# Mutating a minibinder against an Actinomycetes GNAT family N-acetyltransferase

Target, a GNAT family N-acetyltransferase: MSAGTTLEGPGTTVLRPATRRDAAWIAELRAAAMRPDLERLGRYNRVFVRRRFLDSFDPADARVLELDGRAIGVIAVRVAGERAWIEHFFLEPALQGRGLGSILLADALARVDALGLDCELIALAESGSIRLYLRHGFLPTHLDGVDQHMLRAGAGRN

Starting binder: MKKKRKSKAELDAEIKELVDKAFENDPGYDEIFDFYEKAADKLVERNSGGEDDEALEDLVDLILFYHLMEKIIEKEERN

Co-folded model of the target and the binder:
């Protein structure tokens, strides 16, 4: 049963695999989340932001968080070689600040840790999410323009 | 002169019809996004009376992209 993934609080939460049928709502959530930063950089275009999402989205890599049966957030883990990458990590803005982002990230990192891999992600340098990543063991590695690369060392050693 | 605003349901029906027609000839990926751009711009322009441009933009994108993805998935499932 899925009771182990259910949280008490503002409703019942469930984590499930993503499917191709999630692409539209995720694309819209991503577009809304990225729009302020893209506009500041002069790079927002309604078509390009959605097309770039579809070019990079593989539902096999992604898990969806539902609250009371409604999809509210997503996180993807892509494994390439001996490294894992956090991608497409988005949560509905009205539901942020309630620990739901940490649920998604912890799920993804548990999957990464089961593989024994280092985990990498890229965050916008001015993004508030950098604090969340630091709390989960990511450390900044380098800055490439506005893209802050972050790395979390795998648990495998000795 | 005020124009009647289309309901969400009327807009959805209009968009579905446009998407159905666009897919009659099995468009490629580039053609789909060329269609999206032109259709979104035209739909926003046609329906912008009295509404905030940003809210209408969001509604058009939501409905249009959902219908496009349904067509793309439907095609993938046939193959």
């Amino acid at each position: 049963m899925s009771a182990g993934t259910t949280l008490e609080g503002p409703g019942t939460t469930v984590l499930r695999p993503a499917t191709r049928r999630d692409a539209a709502w995720i694309a819209e959530l991503r577009a809304a989340a990225m729009r302020p930063d893209l506009e500041r950089l002069g790079r927002y275009n309604r078509v390009f932001v959605r097309r770039r999402f579809l070019d990079s989205f593989d539902p096999a890599d992604a898990r969806v968080l539902e609250l009371d049966g409604r999809a509210i957030g997503v996180i993807a883990v892509r494994v390439a070689g001996e490294r894992a990458w956090i991608e497409h990590f988005f949560l509905e803005p009205a539901l942020q600040g309630r620990g739901l982002g940490s649920i998604l990230l912890a799920d993804a990192l548990a999957r990464v840790d089961a593989l024994g891999l280092d985990c990498e992600l890229i965050a916008l340098a001015e993004s508030g999410s950098i604090r969340l990543y630091l709390r989960h063991g990511f450390l900044p590695t380098h800055l490439d323009g506005v893209d802050q690369h972050m790395l979390r060392a795998g648990a495998g050693r000795n | 002169m005020k124009k009647k605003r289309k309901s969400k349901a009327e807009l959805d029906a209009e968009i579905k019809e446009l998407v159905d027609k666009a897919f009659e000839n099995d468009p490629g990926y580039d053609e789909i996004f060329d269609f999206y751009e032109k259709a979104a711009d035209k739909l926003v322009e046609r329906n912008s009376g009295g509404e905030d441009d940003e809210a209408l933009e969001d509604l058009v994108d939501l409905i249009l992209f959902y219908h496009l993805m349904e067509k793309i998935i439907e095609k993938e499932e046939r193959n």

All structures and effects on binding here are a model's best guesses, computed rather than measured.

## Design 1: Glu37Asp + Glu57Asp + Ile73Leu

Predicted affinity falls sharply from that of the starting binder, the first template. In the template, Glu37 lies against target Val47, Glu57 forms a salt bridge with target Arg35, and Ile73 rests on target Arg20 and Arg21. The mutations are chemically conservative, yet the model finds no reliable pose, leaving the cause unclear.

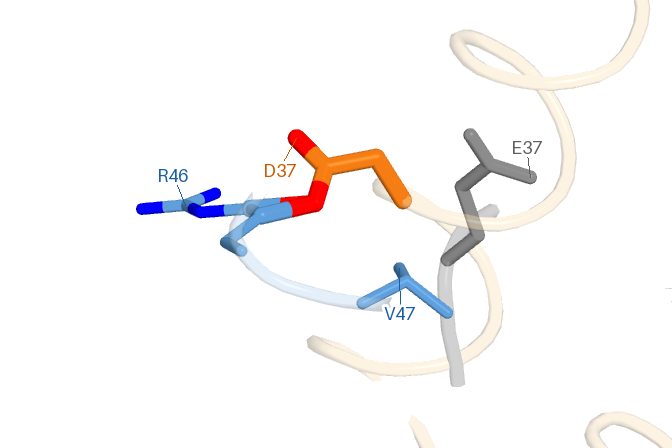
Glu37Asp near target Arg46 and Val47, with the old side chain gray, the new one orange and target residues blue. Here and below, any dashes link polar atoms that lie close in one sampled model; the description keeps to bonds found in a majority of the models.

## Design 2: Tyr29Lys + Glu74Asp

Predicted affinity is about unchanged, and the template stays. Lys29 leans on target Arg51 as the tyrosine does, and turns a hydrogen bond with target Asp55 into a salt bridge. Repulsion from that arginine may cancel the gain. Binder position 74 makes no lasting contact either way.

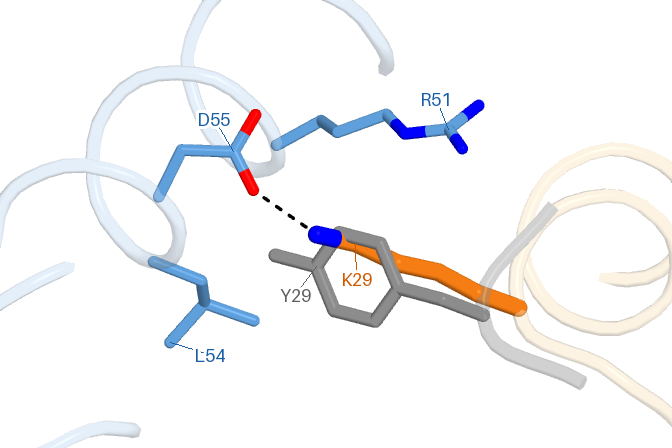
Tyr29Lys with target Arg51, Leu54 and Asp55.

## Design 3: Tyr29Phe + Tyr36Phe + Glu37Leu

This design underperforms badly in silico and cannot be placed with confidence. It removes the hydroxyls through which Tyr29 and Tyr36 hydrogen-bond to target Asp55 and Arg50, respectively, and the charge beside target Val47. Any of these losses could contribute.

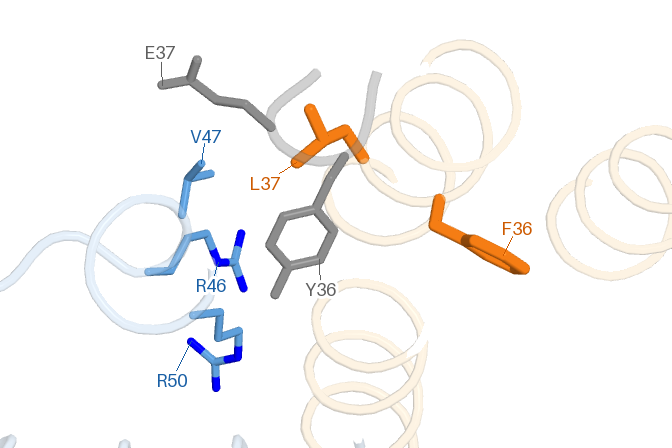
Tyr36Phe and Glu37Leu laid onto the template's pose, by target Arg46, Val47 and Arg50.

## Design 4: Tyr29Leu + Phe33Glu

The result is a much poorer predicted binder, with no dependable pose. Phe33, in the binder's second helix, covers target Val47, Arg51 and Leu54, a largely greasy patch that probably suits a carboxylate poorly. Leu29 also cannot hydrogen-bond to target Asp55.

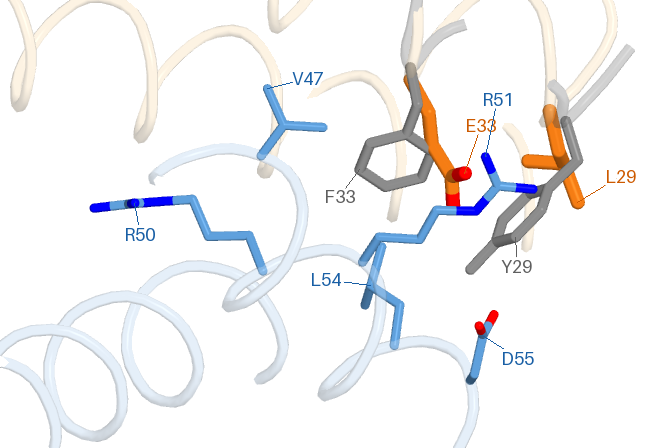
Phe33Glu and Tyr29Leu on the template's pose, with target Val47, Arg51, Leu54 and Asp55.

## Design 5: Tyr36Leu + Leu68Val

Predicted affinity is far lower. Tyr36 lies against target Val47 and Arg50, whereas Leu36 holds no contact; binder position 68 has none before or after. The binder's Tyr29 and Ala40 also let go, while its third helix gains contacts with target Arg20, Phe53 and Leu54. Losing the ring may let the binder shift.

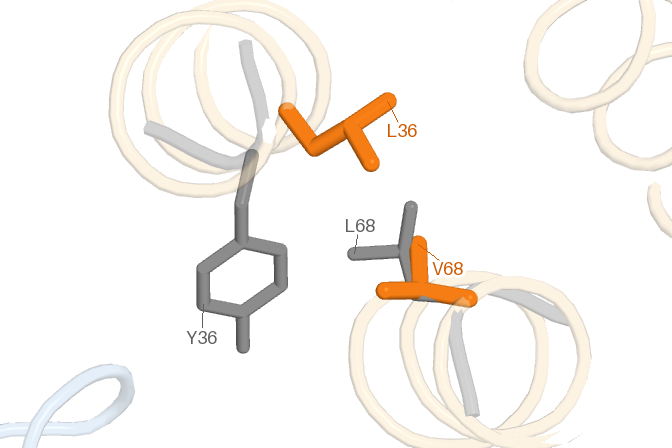
Tyr36Leu and Leu68Val, with the old binder laid onto the new pose and no target residue close enough to draw.

## Design 6: Tyr36Gln + Glu77Arg

The pair is predicted to be very damaging, and the pose becomes uncertain. Gln36 has no ring to lay on target Val47 and Arg50. Arg77 replaces a salt-bridge partner of target Arg21 with a like charge, which could add repulsion.

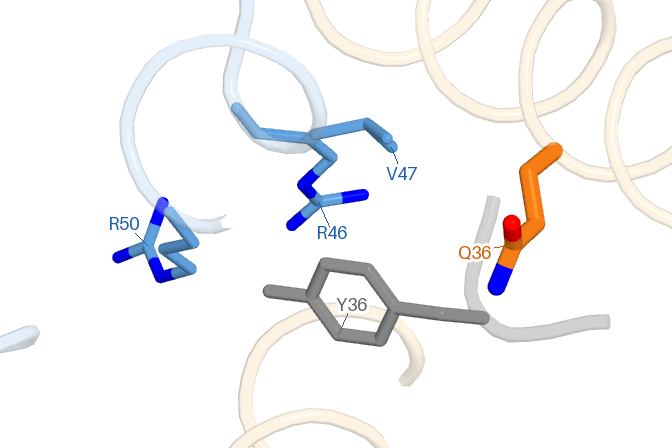
Tyr36Gln laid onto the template's pose, near target Arg46, Val47 and Arg50.

## Design 7: Tyr36His + Glu37Asp

These mutations are predicted to be tolerated, without improving on the template. His36 stays against target Val47 but loses target Arg50, and Asp37 only grazes the valine. The binder's Ala40 trades packing for a backbone hydrogen bond with target Arg46, while contacts with target Leu54 and Arg35 are lost. A polar ring may be an adequate stand-in for tyrosine, even without its hydrogen bond.

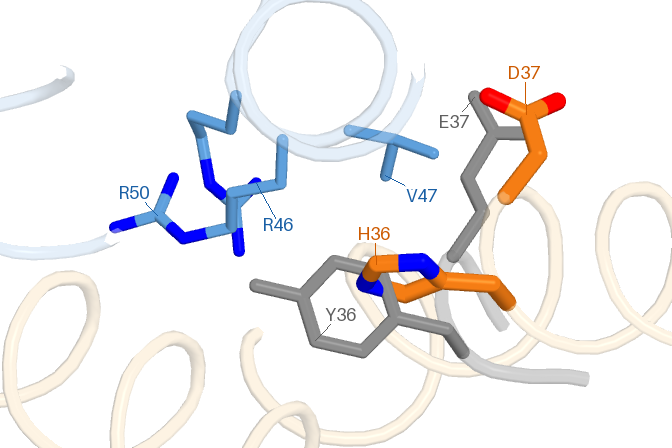
Tyr36His and Glu37Asp beside target Arg46, Val47 and Arg50.

## Design 8: Asp30Pro + Glu76Trp + Glu77Gly

Predicted affinity falls steeply, and no trustworthy pose emerges. The three original acids pair with target Arg51, Arg20 and Arg21, respectively, and none of the replacements is charged. Proline and glycine may also unsettle the binder's helices.

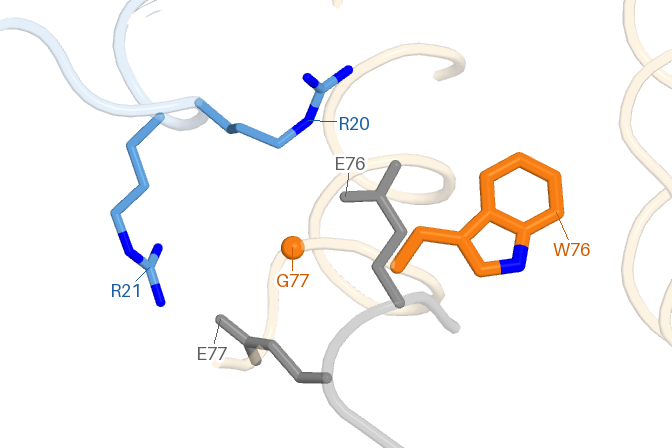
Glu76Trp and Glu77Gly with target Arg20 and Arg21.

## Design 9: Tyr36Glu + Leu62Ala + Tyr66Asn

In silico, this design greatly underperforms the template and finds no secure placement. It shrinks three side chains that rest on the target: Tyr36 on Val47 and Arg50, Leu62 on Glu28, and Tyr66 on Ala24 and Trp25. Their individual effects cannot be separated.

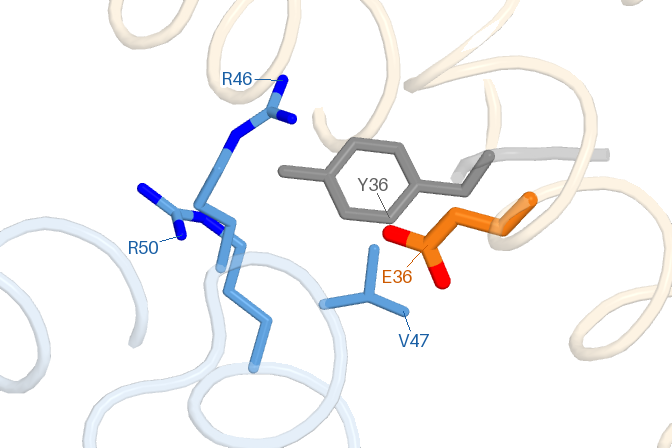
Tyr36Glu near target Arg46, Val47 and Arg50.

## Design 10: Glu54Gln + Ile63Met + Tyr66Thr

Predicted affinity rises, and this design becomes the template. Tyr66 lies against target Ala24 and Trp25, whereas Thr66 only brushes the alanine. Binder position 54 still just reaches target Arg35, and position 63 still has no lasting contact. The contacts do not explain the gain, but a large ring at 66 appears dispensable.

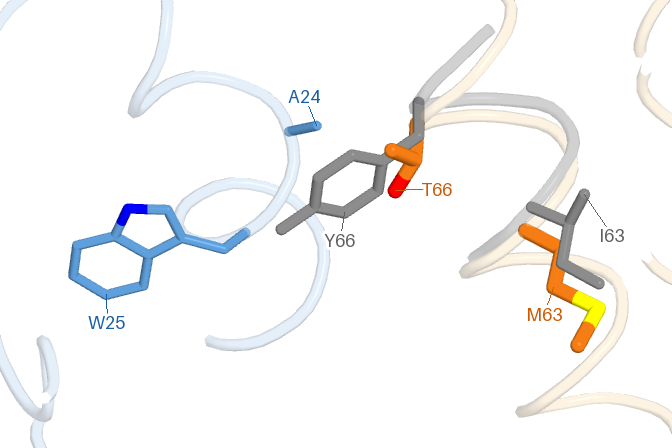
Tyr66Thr and Ile63Met, with target Ala24 and Trp25.

## Design 11: Asp30Arg + Glu76Tyr

Against the new template, this is a far poorer predicted binder, lacking a convincing pose. The acids that bridge to target Arg51 and Arg20 are both gone, and Arg30 would bring positive charge toward the former. The charge match probably suffers.

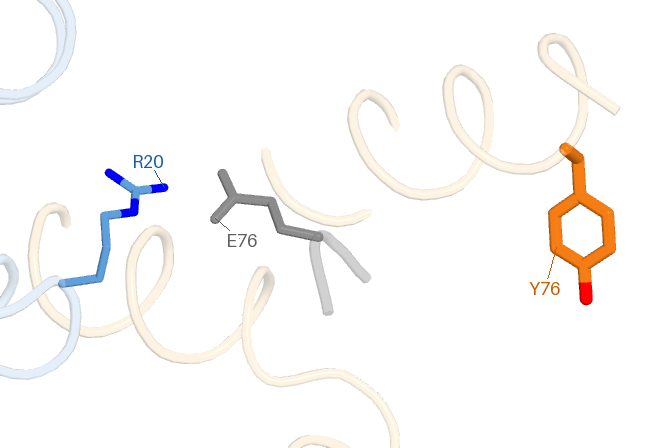
Glu76Tyr laid onto the template's pose, beside target Arg20.

## Design 12: Asp30Ala + Tyr36Gln + Glu76Gln

The combination is predicted to be severely damaging, with the pose unresolved. The same two salt bridges lose their acids, and the binder gives up Tyr36, which in this template touches target Arg46 as well as Val47 and Arg50.

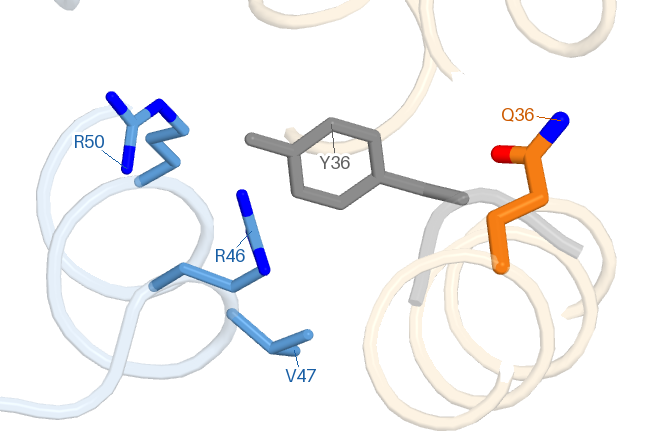
Tyr36Gln on the template's pose, with target Arg46, Val47 and Arg50.

## Design 13: Ala40Val + Leu62Ala

Predicted affinity is lower. Val40 still meets target Arg46, which now also touches the binder's Glu57, and Ala62 still meets target Glu28. The contacts offer no clear explanation, though valine's weaker preference for helices or alanine's smaller surface might matter.

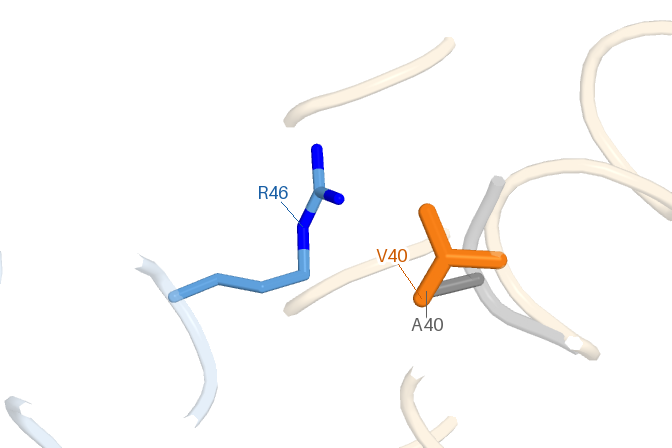
Ala40Val against target Arg46.

## Design 14: Ala40Lys + Glu57Ser

This design underperforms by a wide margin in silico. Where Ala40 nestles against target Arg46, Lys40 brings a like charge, and the binder's Asp61 loses its salt bridge to that arginine. Ser57 gives up the bridge to target Arg35. Both mutations plausibly spoil the match to this positive surface.

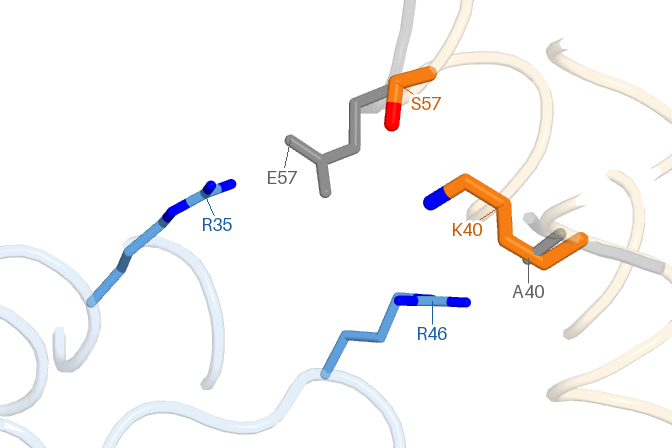
Ala40Lys and Glu57Ser with target Arg35 and Arg46.

## Design 15: Phe33Tyr + Gln54His + Asp61Glu

Predicted affinity falls a long way. Glu61 keeps the salt bridges to target Arg46 and Arg50, but its packing moves from the latter to the former. Tyr33 holds target Val47 and Arg51 while losing Leu54, and His54 loses a faint contact with target Arg35. The binder's Tyr29 also detaches, suggesting that the larger side chains disturb the fit.

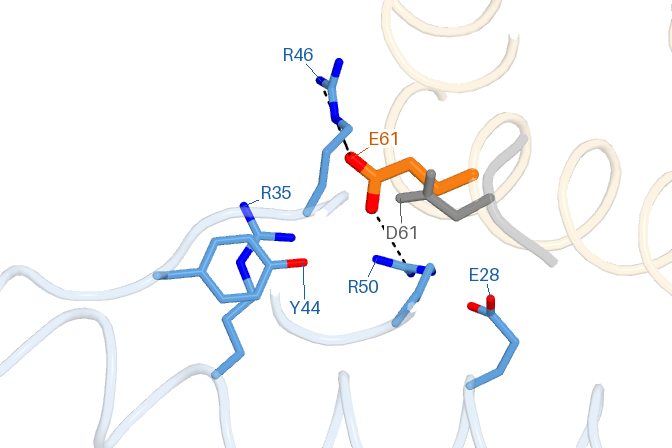
Asp61Glu among target Glu28, Arg35, Tyr44, Arg46 and Arg50.

## Design 16: Asp41Asn + Met69Val

This design outperforms the template in silico and replaces it. Asn41 hydrogen-bonds to target Arg46 in place of a salt bridge, and Val69 keeps target Ala24 while releasing Leu54. The contacts give no obvious reason for the gain. A neutral partner may suffice at 41 because the binder's Asp61 already pairs with that arginine.

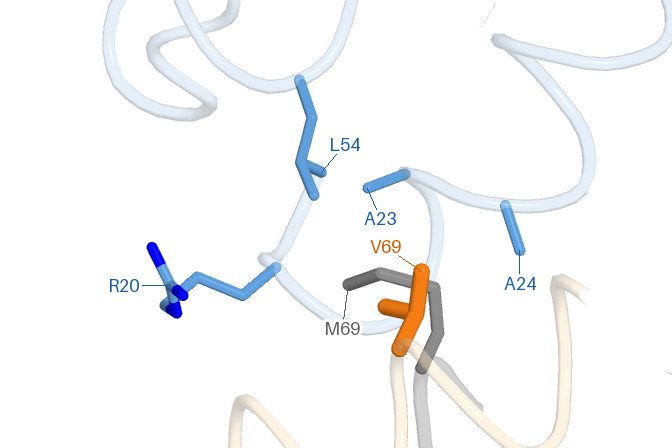
Met69Val near target Arg20, Ala23, Ala24 and Leu54.

## Design 17: Tyr36Phe + Glu74Asp

Predicted affinity is much lower, and no credible pose remains. Glu74 has no lasting target contact, and Glu74Asp is part of the neutral design 2, so suspicion falls on Phe36. It lacks the hydroxyl that bonds to target Arg50. Since His36 is tolerated without that bond, ring polarity may matter more than the bond itself.

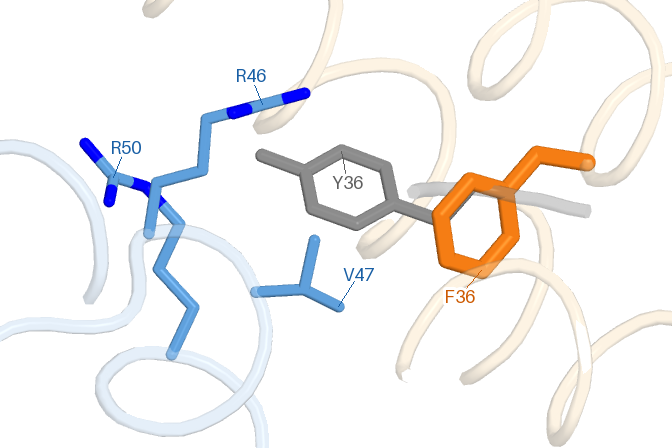
Tyr36Phe beside target Arg46, Val47 and Arg50.

## Design 18: Asp30Val + Glu76Gln

The variant is a poorer predicted binder. Val30 loses touch with target Arg51, and Gln76 offers target Arg20 only a hydrogen bond. Giving up two salt bridges is the likely cost, though the share of each is unknown.

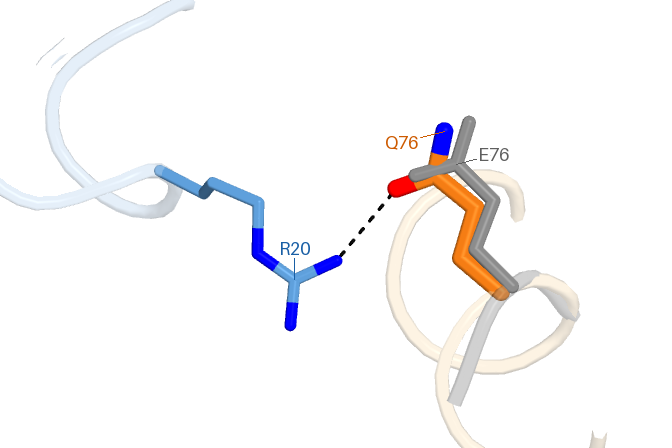
Glu76Gln with target Arg20.

## Design 19: Leu62Lys + Thr66Ser

Predicted affinity holds roughly level, so the template is kept. Lys62 rests on target Glu28 as leucine does, perhaps through its long aliphatic stem, but forms no salt bridge. Ser66, like threonine, skims target Ala24. A new bridge from the binder's Asp58 to target Arg35 brings no net gain.

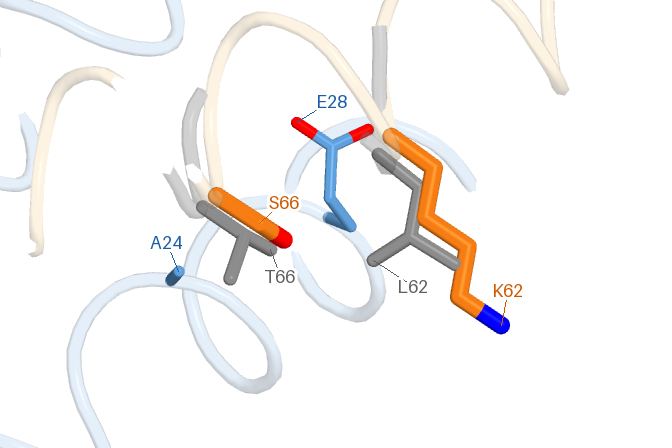
Leu62Lys and Thr66Ser with target Ala24 and Glu28.

## The final binder

Design 16 is the best overall, carrying Asp41Asn + Glu54Gln + Ile63Met + Tyr66Thr + Met69Val. It is a far better predicted binder than the start, with a confidently modelled interface.

Final sequence: MKKKRKSKAELDAEIKELVDKAFENDPGYDEIFDFYEKAANKLVERNSGGEDDQALEDLVDLMLFTHLVEKIIEKEERN

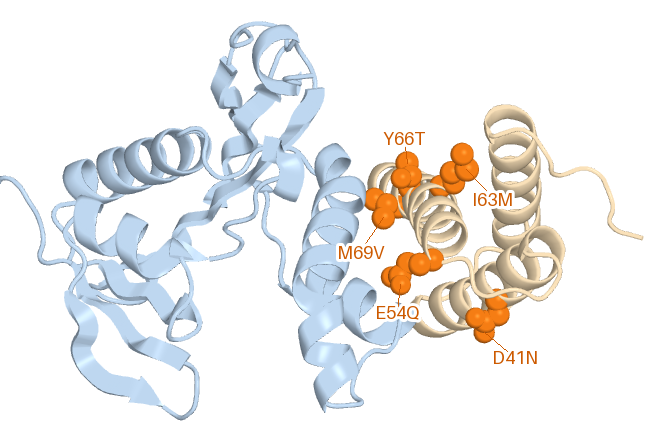
The final complex, with the target pale blue, the binder pale orange and side chains that differ from the start as orange spheres.

## What the predictions favor

The target presents an arginine-rich, mostly helical face, and the predictions favor a binder that answers it with acids: Asp30 for target Arg51, Glu57 for Arg35, Asp61 for Arg46 and Arg50, and Glu76 for Arg20. Neutral Asn41 serves as a second partner for target Arg46.

Rings supply much of the packing. The binder's Phe33 covers target Val47 and Arg51, and its Phe65, never mutated, covers target Ala24, Ala27 and Arg50. Position 36 appears to need a polar ring, tyrosine or histidine. Around these, the predictions favor small Ala40 against target Arg46, Val69 against target Ala24, and Ile73 against target Arg20 and Arg21. Lysine is tolerated at binder positions 29 and 62, each near a target acid, and position 66 can be small.

Designs to avoid are those that drop the acids at 30 and 76 together, put positive charge at 30, 40 or 77, replace Phe33, or put phenylalanine or a non-aromatic residue at 36. All such designs have lower predicted affinity, though each carries several mutations, so the role of any one position remains an inference.